Designing a minibinder against the helix-turn-helix domain of GlxA

The binder covers a largely helical surface on the AraC/XylS-type domain of GlxA, a transcriptional regulator from Rhizobium meliloti. Nonpolar side chains mingle there with histidines, arginines and short loops. All structures and changes in binding described here are predictions, not measurements.

Target sequence: LAVLEKMETAIERPLDRTAMARLAGVSPRHLDRLFREHRGTGFLDTYREIRLRHARRLLQQSPLSIPEIAYATGFSSPAHFSNAFKRLFSQTPGSLRRR

Starting binder, 87 residues: SPFNEEDYRRLAAGENDPAARQRLLAAIRKLIDYFRDALRRGKGSADTVIMVNNLEKLYRKVAAGQATREELLLLFLLYRMFFPEEQ

This is the structural model for those sequences.
């Protein structure tokens, strides 16, 4: 529980695009366009990368299982997490951890 | 030193941390300056103007100690997304 609380305070439960847009004072479409204009990638893709980089730190620095990390970083399943992780980092979460 | 994840966590937990608050205010100013510079270079849009206005409002709420947990999360995420090298 304490480890999960630390993980949640490091990255809050993911806010969806609608909630983030509301807080930013723009429509979801406008939020995504703003990110494309200034970052070259839409909001959701950018946010997923941040969650994946946090998950990478957890893989290297914590004893949490891969499913626990997937859920703690806001992914709907370990499979979705592993696929997204491999796409971004060119290696699986398991491969990174075996080092 | 730049605004960081530990600063965010302490502020979101409601801790009275003036140094973390000042680092967050500086981070918001960097975001505002980033978007204003984009507007000056013709690289922004109406959405950019709206974002600047909302960041100014959030700046004042943070300075007054009145930002909500959700607003602090938004600011932390925006800062990380636009200044990833300062993590």
């Amino acid at each position: 529980l304490a480890v999960l609380e630390k993980m949640e305070t490091a990255i809050e439960r993911p806010l969806d695009r609608t909630a983030m847009a509301r807080l930013a004072g723009v429509s979801p479409r406008h939020l995504d366009r703003l990110f494309r204009e200034h970052r070259g990638t839409g909001f959701l893709d950018t946010y997923r990368e941040i969650r994946l980089r946090h998950a990478r730190r957890l893989l290297q620095q914590s004893p949490l299982s891969i499913p626990e990390i997937a859920y703690a970083t806001g992914f709907s399943s370990p499979a979705h997490f592993s696929n997204a992780f491999k796409r971004l980092f060119s290696q699986t979460p398991g491969s990174l951890r075996r080092r | 030193s730049p605004f960081n994840e530990e600063d965010y966590r302490r502020l979101a937990a409601g801790e009275n941390d003036p140094a973390a608050r000042q680092r967050l205010l500086a981070a918001i100013r960097k975001l505002i300056d980033y978007f204003r510079d984009a507007l000056r270079r013709g690289k922004g849009s109406a959405d950019t103007v709206i974002m600047v206005n909302n960041l100014e409002k959030l700046y004042r709420k943070v300075a007054a100690g009145q930002a909500t947990r959700e607003e602090l999360l938004l600011l932390f995420l925006l800062y990380r997304m636009f200044f990833p090298e300062e993590q």

Mutations always refer to the binder, and GlxA residues are marked as the target's. Each trial is made on, and compared with, the current lead, initially the starting design.

Problem 1. What does F35L/A38L do in helix 2?

Solution. Predicted binding is greatly reduced. F35 lies against target L34 and H38, while A38 only grazes that histidine. The variant has no reliable pose, so losing the ring and crowding the neighboring position are both possible causes.

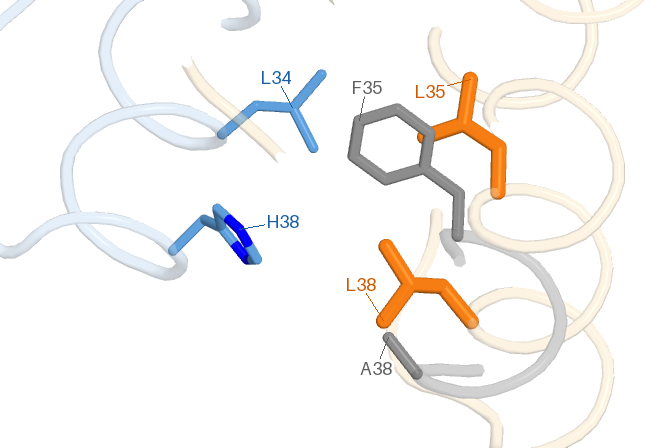
F35L/A38L near target L34 and H38, with old side chains in gray, new ones in orange and target residues in blue. These views use one predicted model apiece and draw its polar contacts as dashes; the discussion ignores those that don't recur across predictions.

Problem 2. How does E5I/T48Y, in helices 1 and 3, fare?

Solution. The model finds it less likely to bind and cannot place it with confidence. E5 hardly reaches the target, whereas T48 hydrogen-bonds to target H38. Tyrosine keeps a hydroxyl but may hold it too far out.

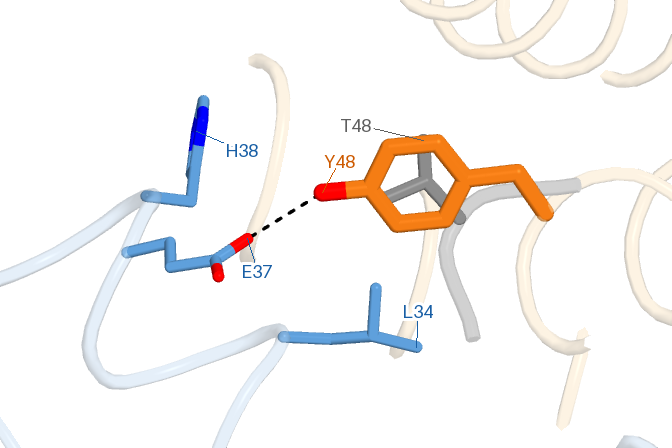
T48Y beside target L34, E37 and H38.

Problem 3. What follows from A38N/M81F, in helices 2 and 4?

Solution. Predicted binding is reduced, with no dependable pose. Flexible M81 nestles among target F35, F43, T46, Y47 and I50. A rigid ring may fit poorly there, though A38N could also contribute.

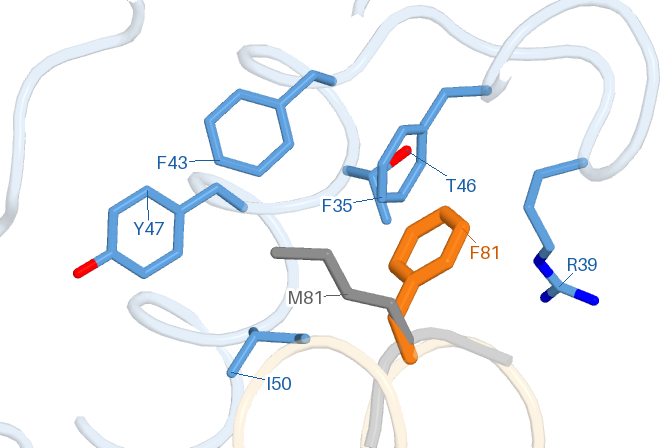
M81F, laid onto the earlier design's pose, among target F35, F43, T46, Y47 and I50.

Problem 4. What is the effect of L73R/R80A in helix 4?

Solution. Predicted binding is improved, and this becomes the current lead. L73 rests on target L15; arginine instead hydrogen-bonds to the backbone of target A10, R13 and P14, despite the like charge of R13. A80 retains the contact with target I50 while removing a positive charge near target R57. Either backbone bonding or relieved repulsion could explain the gain.

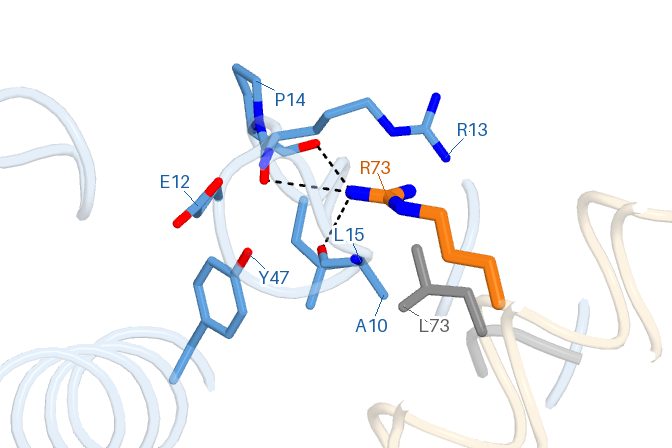
L73R near target A10, R13, P14 and L15.

Problem 5. How does R73L/F82Y, in helix 4, compare?

Solution. It is far less likely to bind, by the model, and its pose is uncertain. Leucine cannot make the backbone bonds of R73, but the starting design docks with L73. Suspicion therefore also falls on the hydroxyl added to F82, which sits against target F35, H38 and R39.

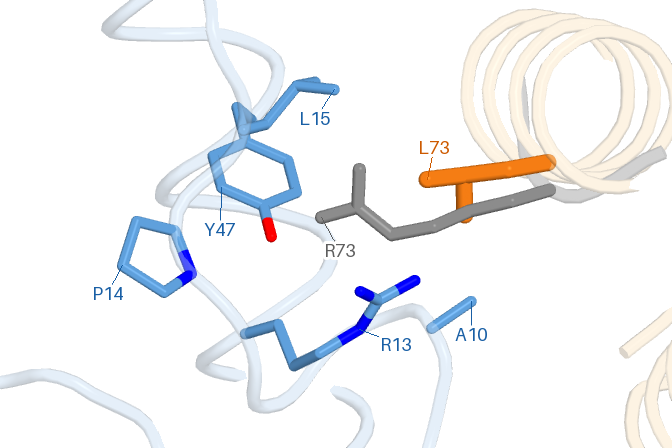
R73L, laid onto the earlier design's pose, near target A10, R13 and P14.

Problem 6. What happens with N54L/F82Q, in helices 3 and 4?

Solution. Predicted binding is sharply reduced, and no trustworthy pose emerges. Leucine cannot reproduce the hydrogen bond from N54 to the backbone of target A24. Glutamine puts a polar amide where the F82 ring fits. Either loss could matter.

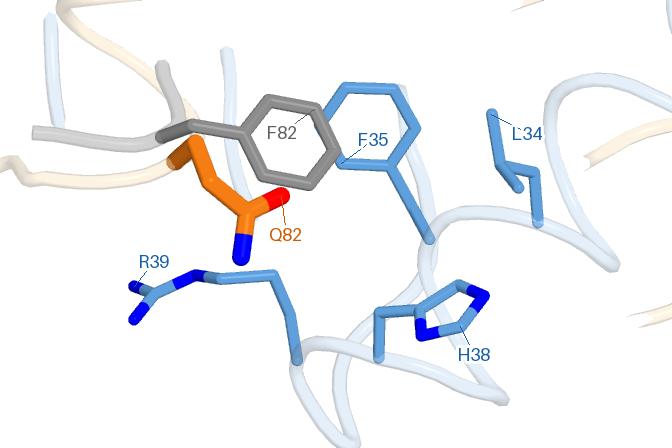
F82Q beside target L34, F35, H38 and R39.

Problem 7. Where does I50V/R73Y, in helices 3 and 4, leave the design?

Solution. Predicted binding is essentially unchanged, so the current lead stays. Valine covers target G25 and V26 as isoleucine does. Y73 trades the arginine's backbone bonds for hydrogen bonds to target D16 and Y47, which may offset several lost contacts with target A10.

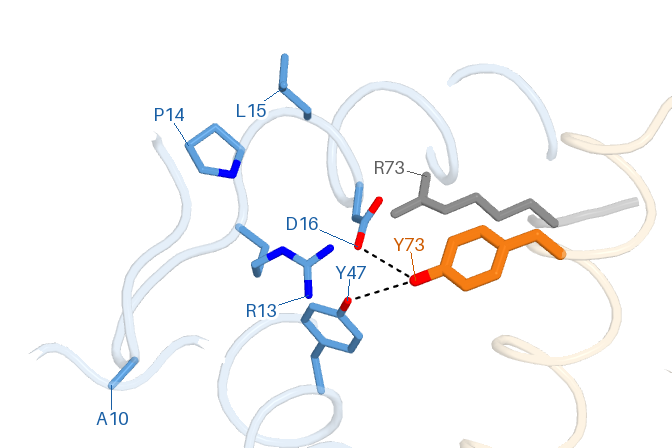
R73Y among target A10, R13, P14, D16 and Y47.

Problem 8. What does L77P/L78F do in helix 4?

Solution. The model rates it about as likely to bind, and it is not kept. Position 77 moves from target A10, I11 and L15 to target M20. The larger F78 adds target L23 to the leucine's contacts with target M20 and F35. That may compensate, but the contacts do not explain why helix-breaking proline is tolerated.

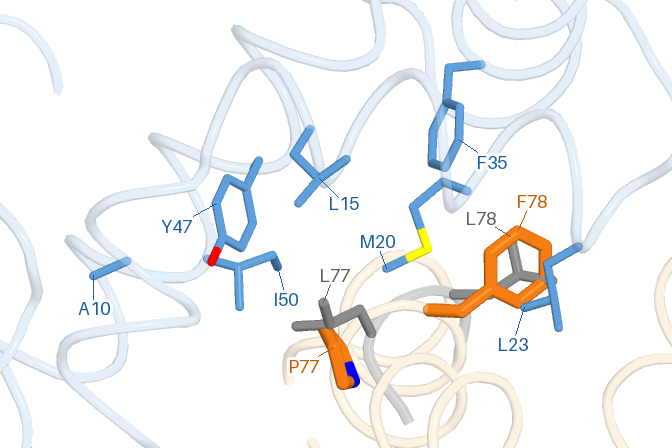
L77P/L78F near target A10, L15, M20, L23 and F35.

Problem 9. How does F35Y/F82L, in helices 2 and 4, perform?

Solution. Predicted binding is reduced. Y35 has no lasting hold on target L34 or H38. L82 still meets target F35 and H38, even bonding to the latter through backbone, but loses target R39. T48 also loses its bond to target H38, suggesting that the fit around this histidine is disturbed.

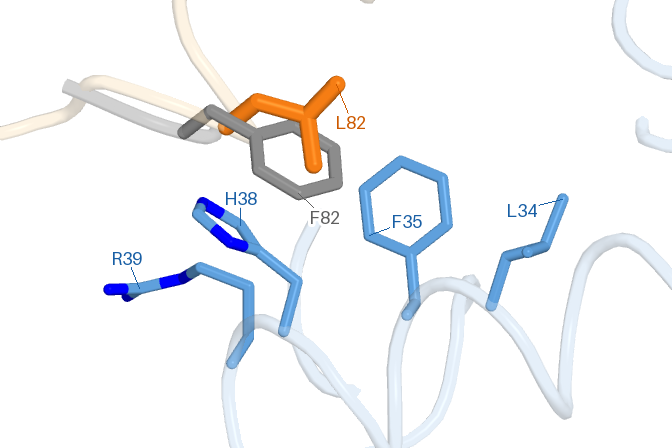
F82L against target L34, F35, H38 and R39.

Problem 10. What comes of Y34G/F82I, in helices 2 and 4?

Solution. The variant is less likely to bind, by the model. Y34 leans on target H38 and hydrogen-bonds to its backbone, whereas glycine scarcely reaches it. I82 keeps target F35 but not H38 or R39, and the T48 bond again disappears. Removing both rings probably leaves the histidine poorly enclosed.

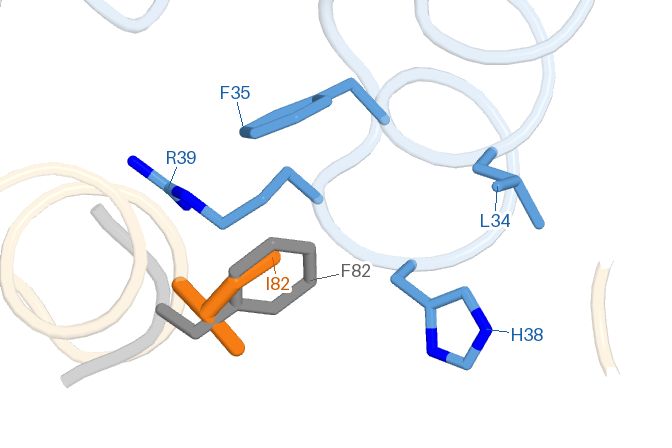
F82I near target L34, F35, H38 and R39.

Problem 11. What is the result of L77I/L78Q in helix 4?

Solution. Predicted binding is about the same, and the current lead stands. I77 keeps target A10 and L15 and exchanges target I11 for M20 and Y47. Polar Q78 retains target M20 but loses target F35. The gains and losses may cancel.

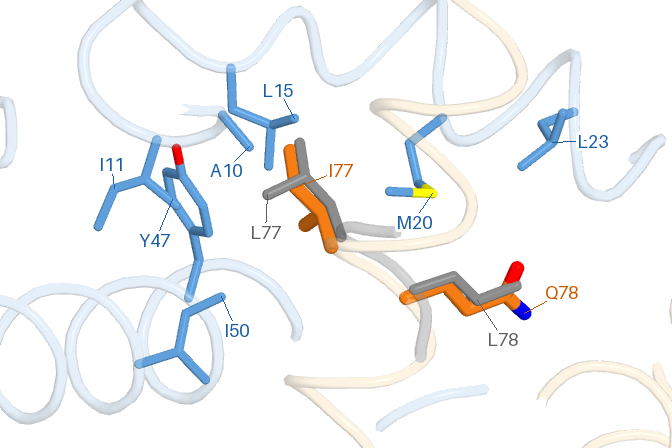
L77I/L78Q near target A10, I11, L15, M20 and Y47.

Problem 12. How does the design respond to T48I/L77R, in helices 3 and 4?

Solution. Predicted binding is greatly reduced, and the complex cannot be modelled confidently. Isoleucine lacks the hydroxyl with which T48 engages target H38. Arginine brings charge to the nonpolar patch of target A10, I11 and L15. Both are plausible costs.

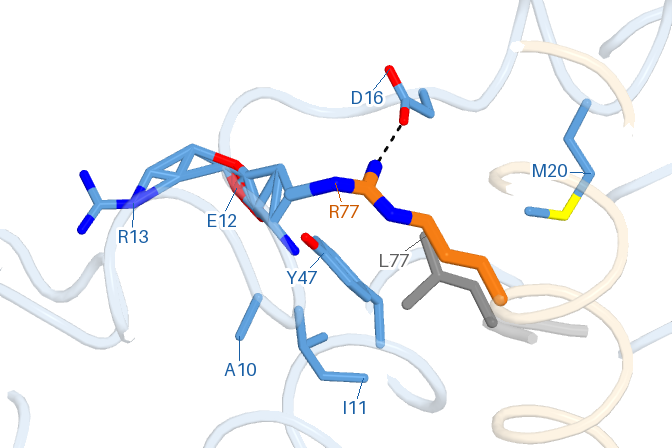
L77R near target A10, I11, R13 and Y47.

Problem 13. What does L58A/E71K, in helices 3 and 4, change?

Solution. The model finds it more likely to bind, making it the current lead. Shortening L58 nearly removes its contact with target L23. K71 now lies along that leucine, which E71 only brushes, and L75 joins in, although N54 loses its bond to target A24. Helix 4 may settle more favorably around target L23, but neither mutation is isolated.

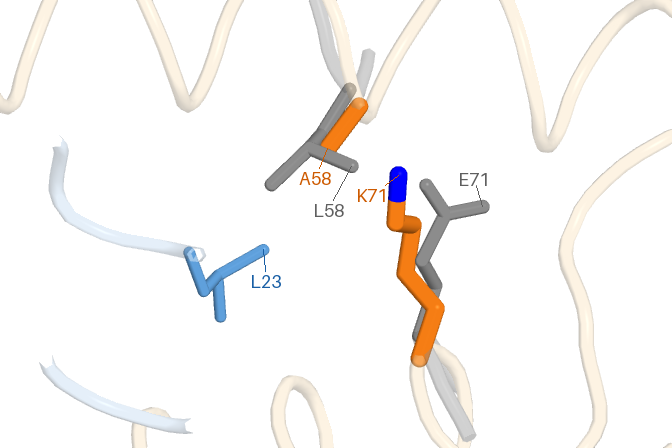
L58A/E71K around target L23.

Problem 14. How does R73Q/L78M, in helix 4, turn out?

Solution. Predicted binding is reduced. Q73 touches target L15 but replaces none of the arginine's bonds to the backbone of target A10 and R13. M78 keeps target F35 and loses target M20, while L75 leaves target L23. Helix 4 appears less firmly anchored.

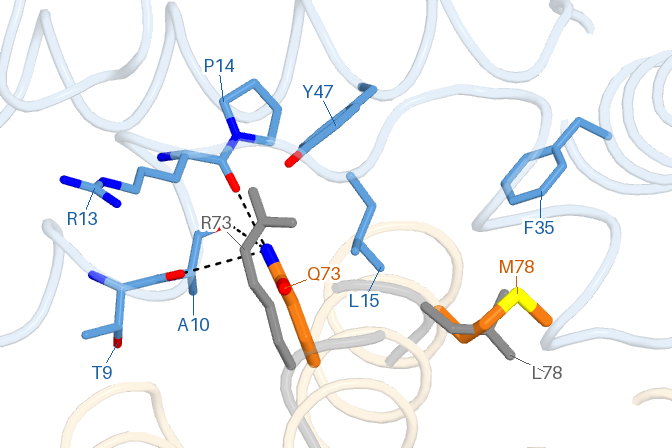
R73Q/L78M near target A10, R13, L15 and F35.

Problem 15. What happens under F35H/L74M, in helices 2 and 4?

Solution. By the model, it is less likely to bind. M74 stays on target M20 and swaps target A19 for L23. The more polar H35 loses steady contact with target H38. Hydrogen bonds from Y34 and T48 to that histidine vanish, as does one from D47 to target H30, which may account for the decline.

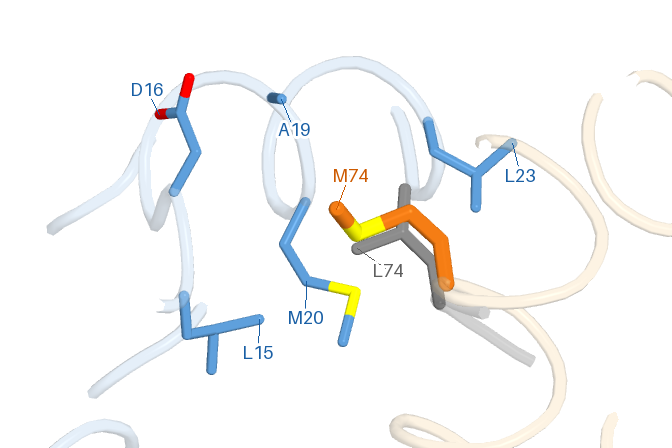
L74M near target A19, M20 and L23.

Problem 16. What does I50A/F76Y do in helices 3 and 4?

Solution. Predicted binding is improved, and the variant becomes the current lead. A50 keeps target G25 and gives up target V26, while Y76 touches target A10 as phenylalanine does. M51 gains a backbone-to-backbone hydrogen bond with target A24, and N54 reaches target L23, which K71 leaves. The smaller alanine may let helix 3 approach more closely, though F76Y could share the credit.

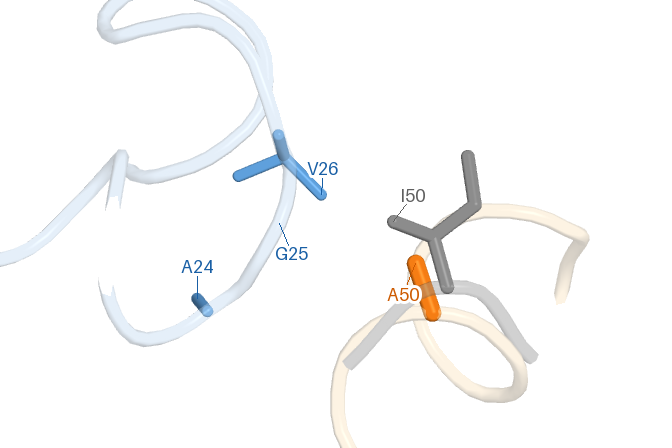
I50A beside target A24, G25 and V26.

This is the best design overall, carrying L73R/R80A, L58A/E71K and I50A/F76Y. Its interface is modelled with confidence, and its predicted binding is greatly improved over the start.

Final sequence: SPFNEEDYRRLAAGENDPAARQRLLAAIRKLIDYFRDALRRGKGSADTVAMVNNLEKAYRKVAAGQATREKLRLLYLLYAMFFPEEQ

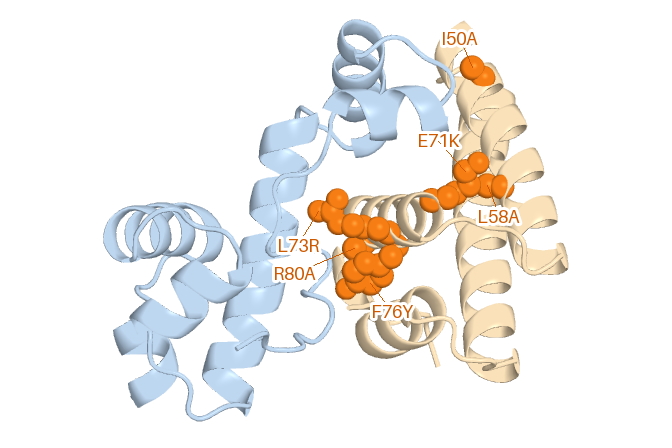
The whole final complex, with the target in pale blue, the binder in pale orange and side chains that differ from the start as orange spheres.

Because mutations come in pairs, advice on single positions is inference. The predictions favor enclosing target H38 with the binder's aromatic Y34, F35 and F82 and the small hydroxyl side chain of T48, with D47 bonding to target H30. They also favor flexible, nonpolar M81 in the pocket around target F43 and Y47. Every trial replacing Y34, F35, T48, M81 or F82 reduces predicted binding, so these substitutions are best avoided.

Along helix 4, the predictions favor a long hydrogen-bond donor at binder position 73, with arginine reaching the target's A10 to P14 backbone and tyrosine a possible alternative. Positions 77 and 78 accept several uncharged side chains, while positive charge at 77, or at 80 near target R57, looks unfavorable. Opposite target L23 to V26, the preferred design has small alanines at binder positions 50 and 58, together with K71 and Y76 on helix 4.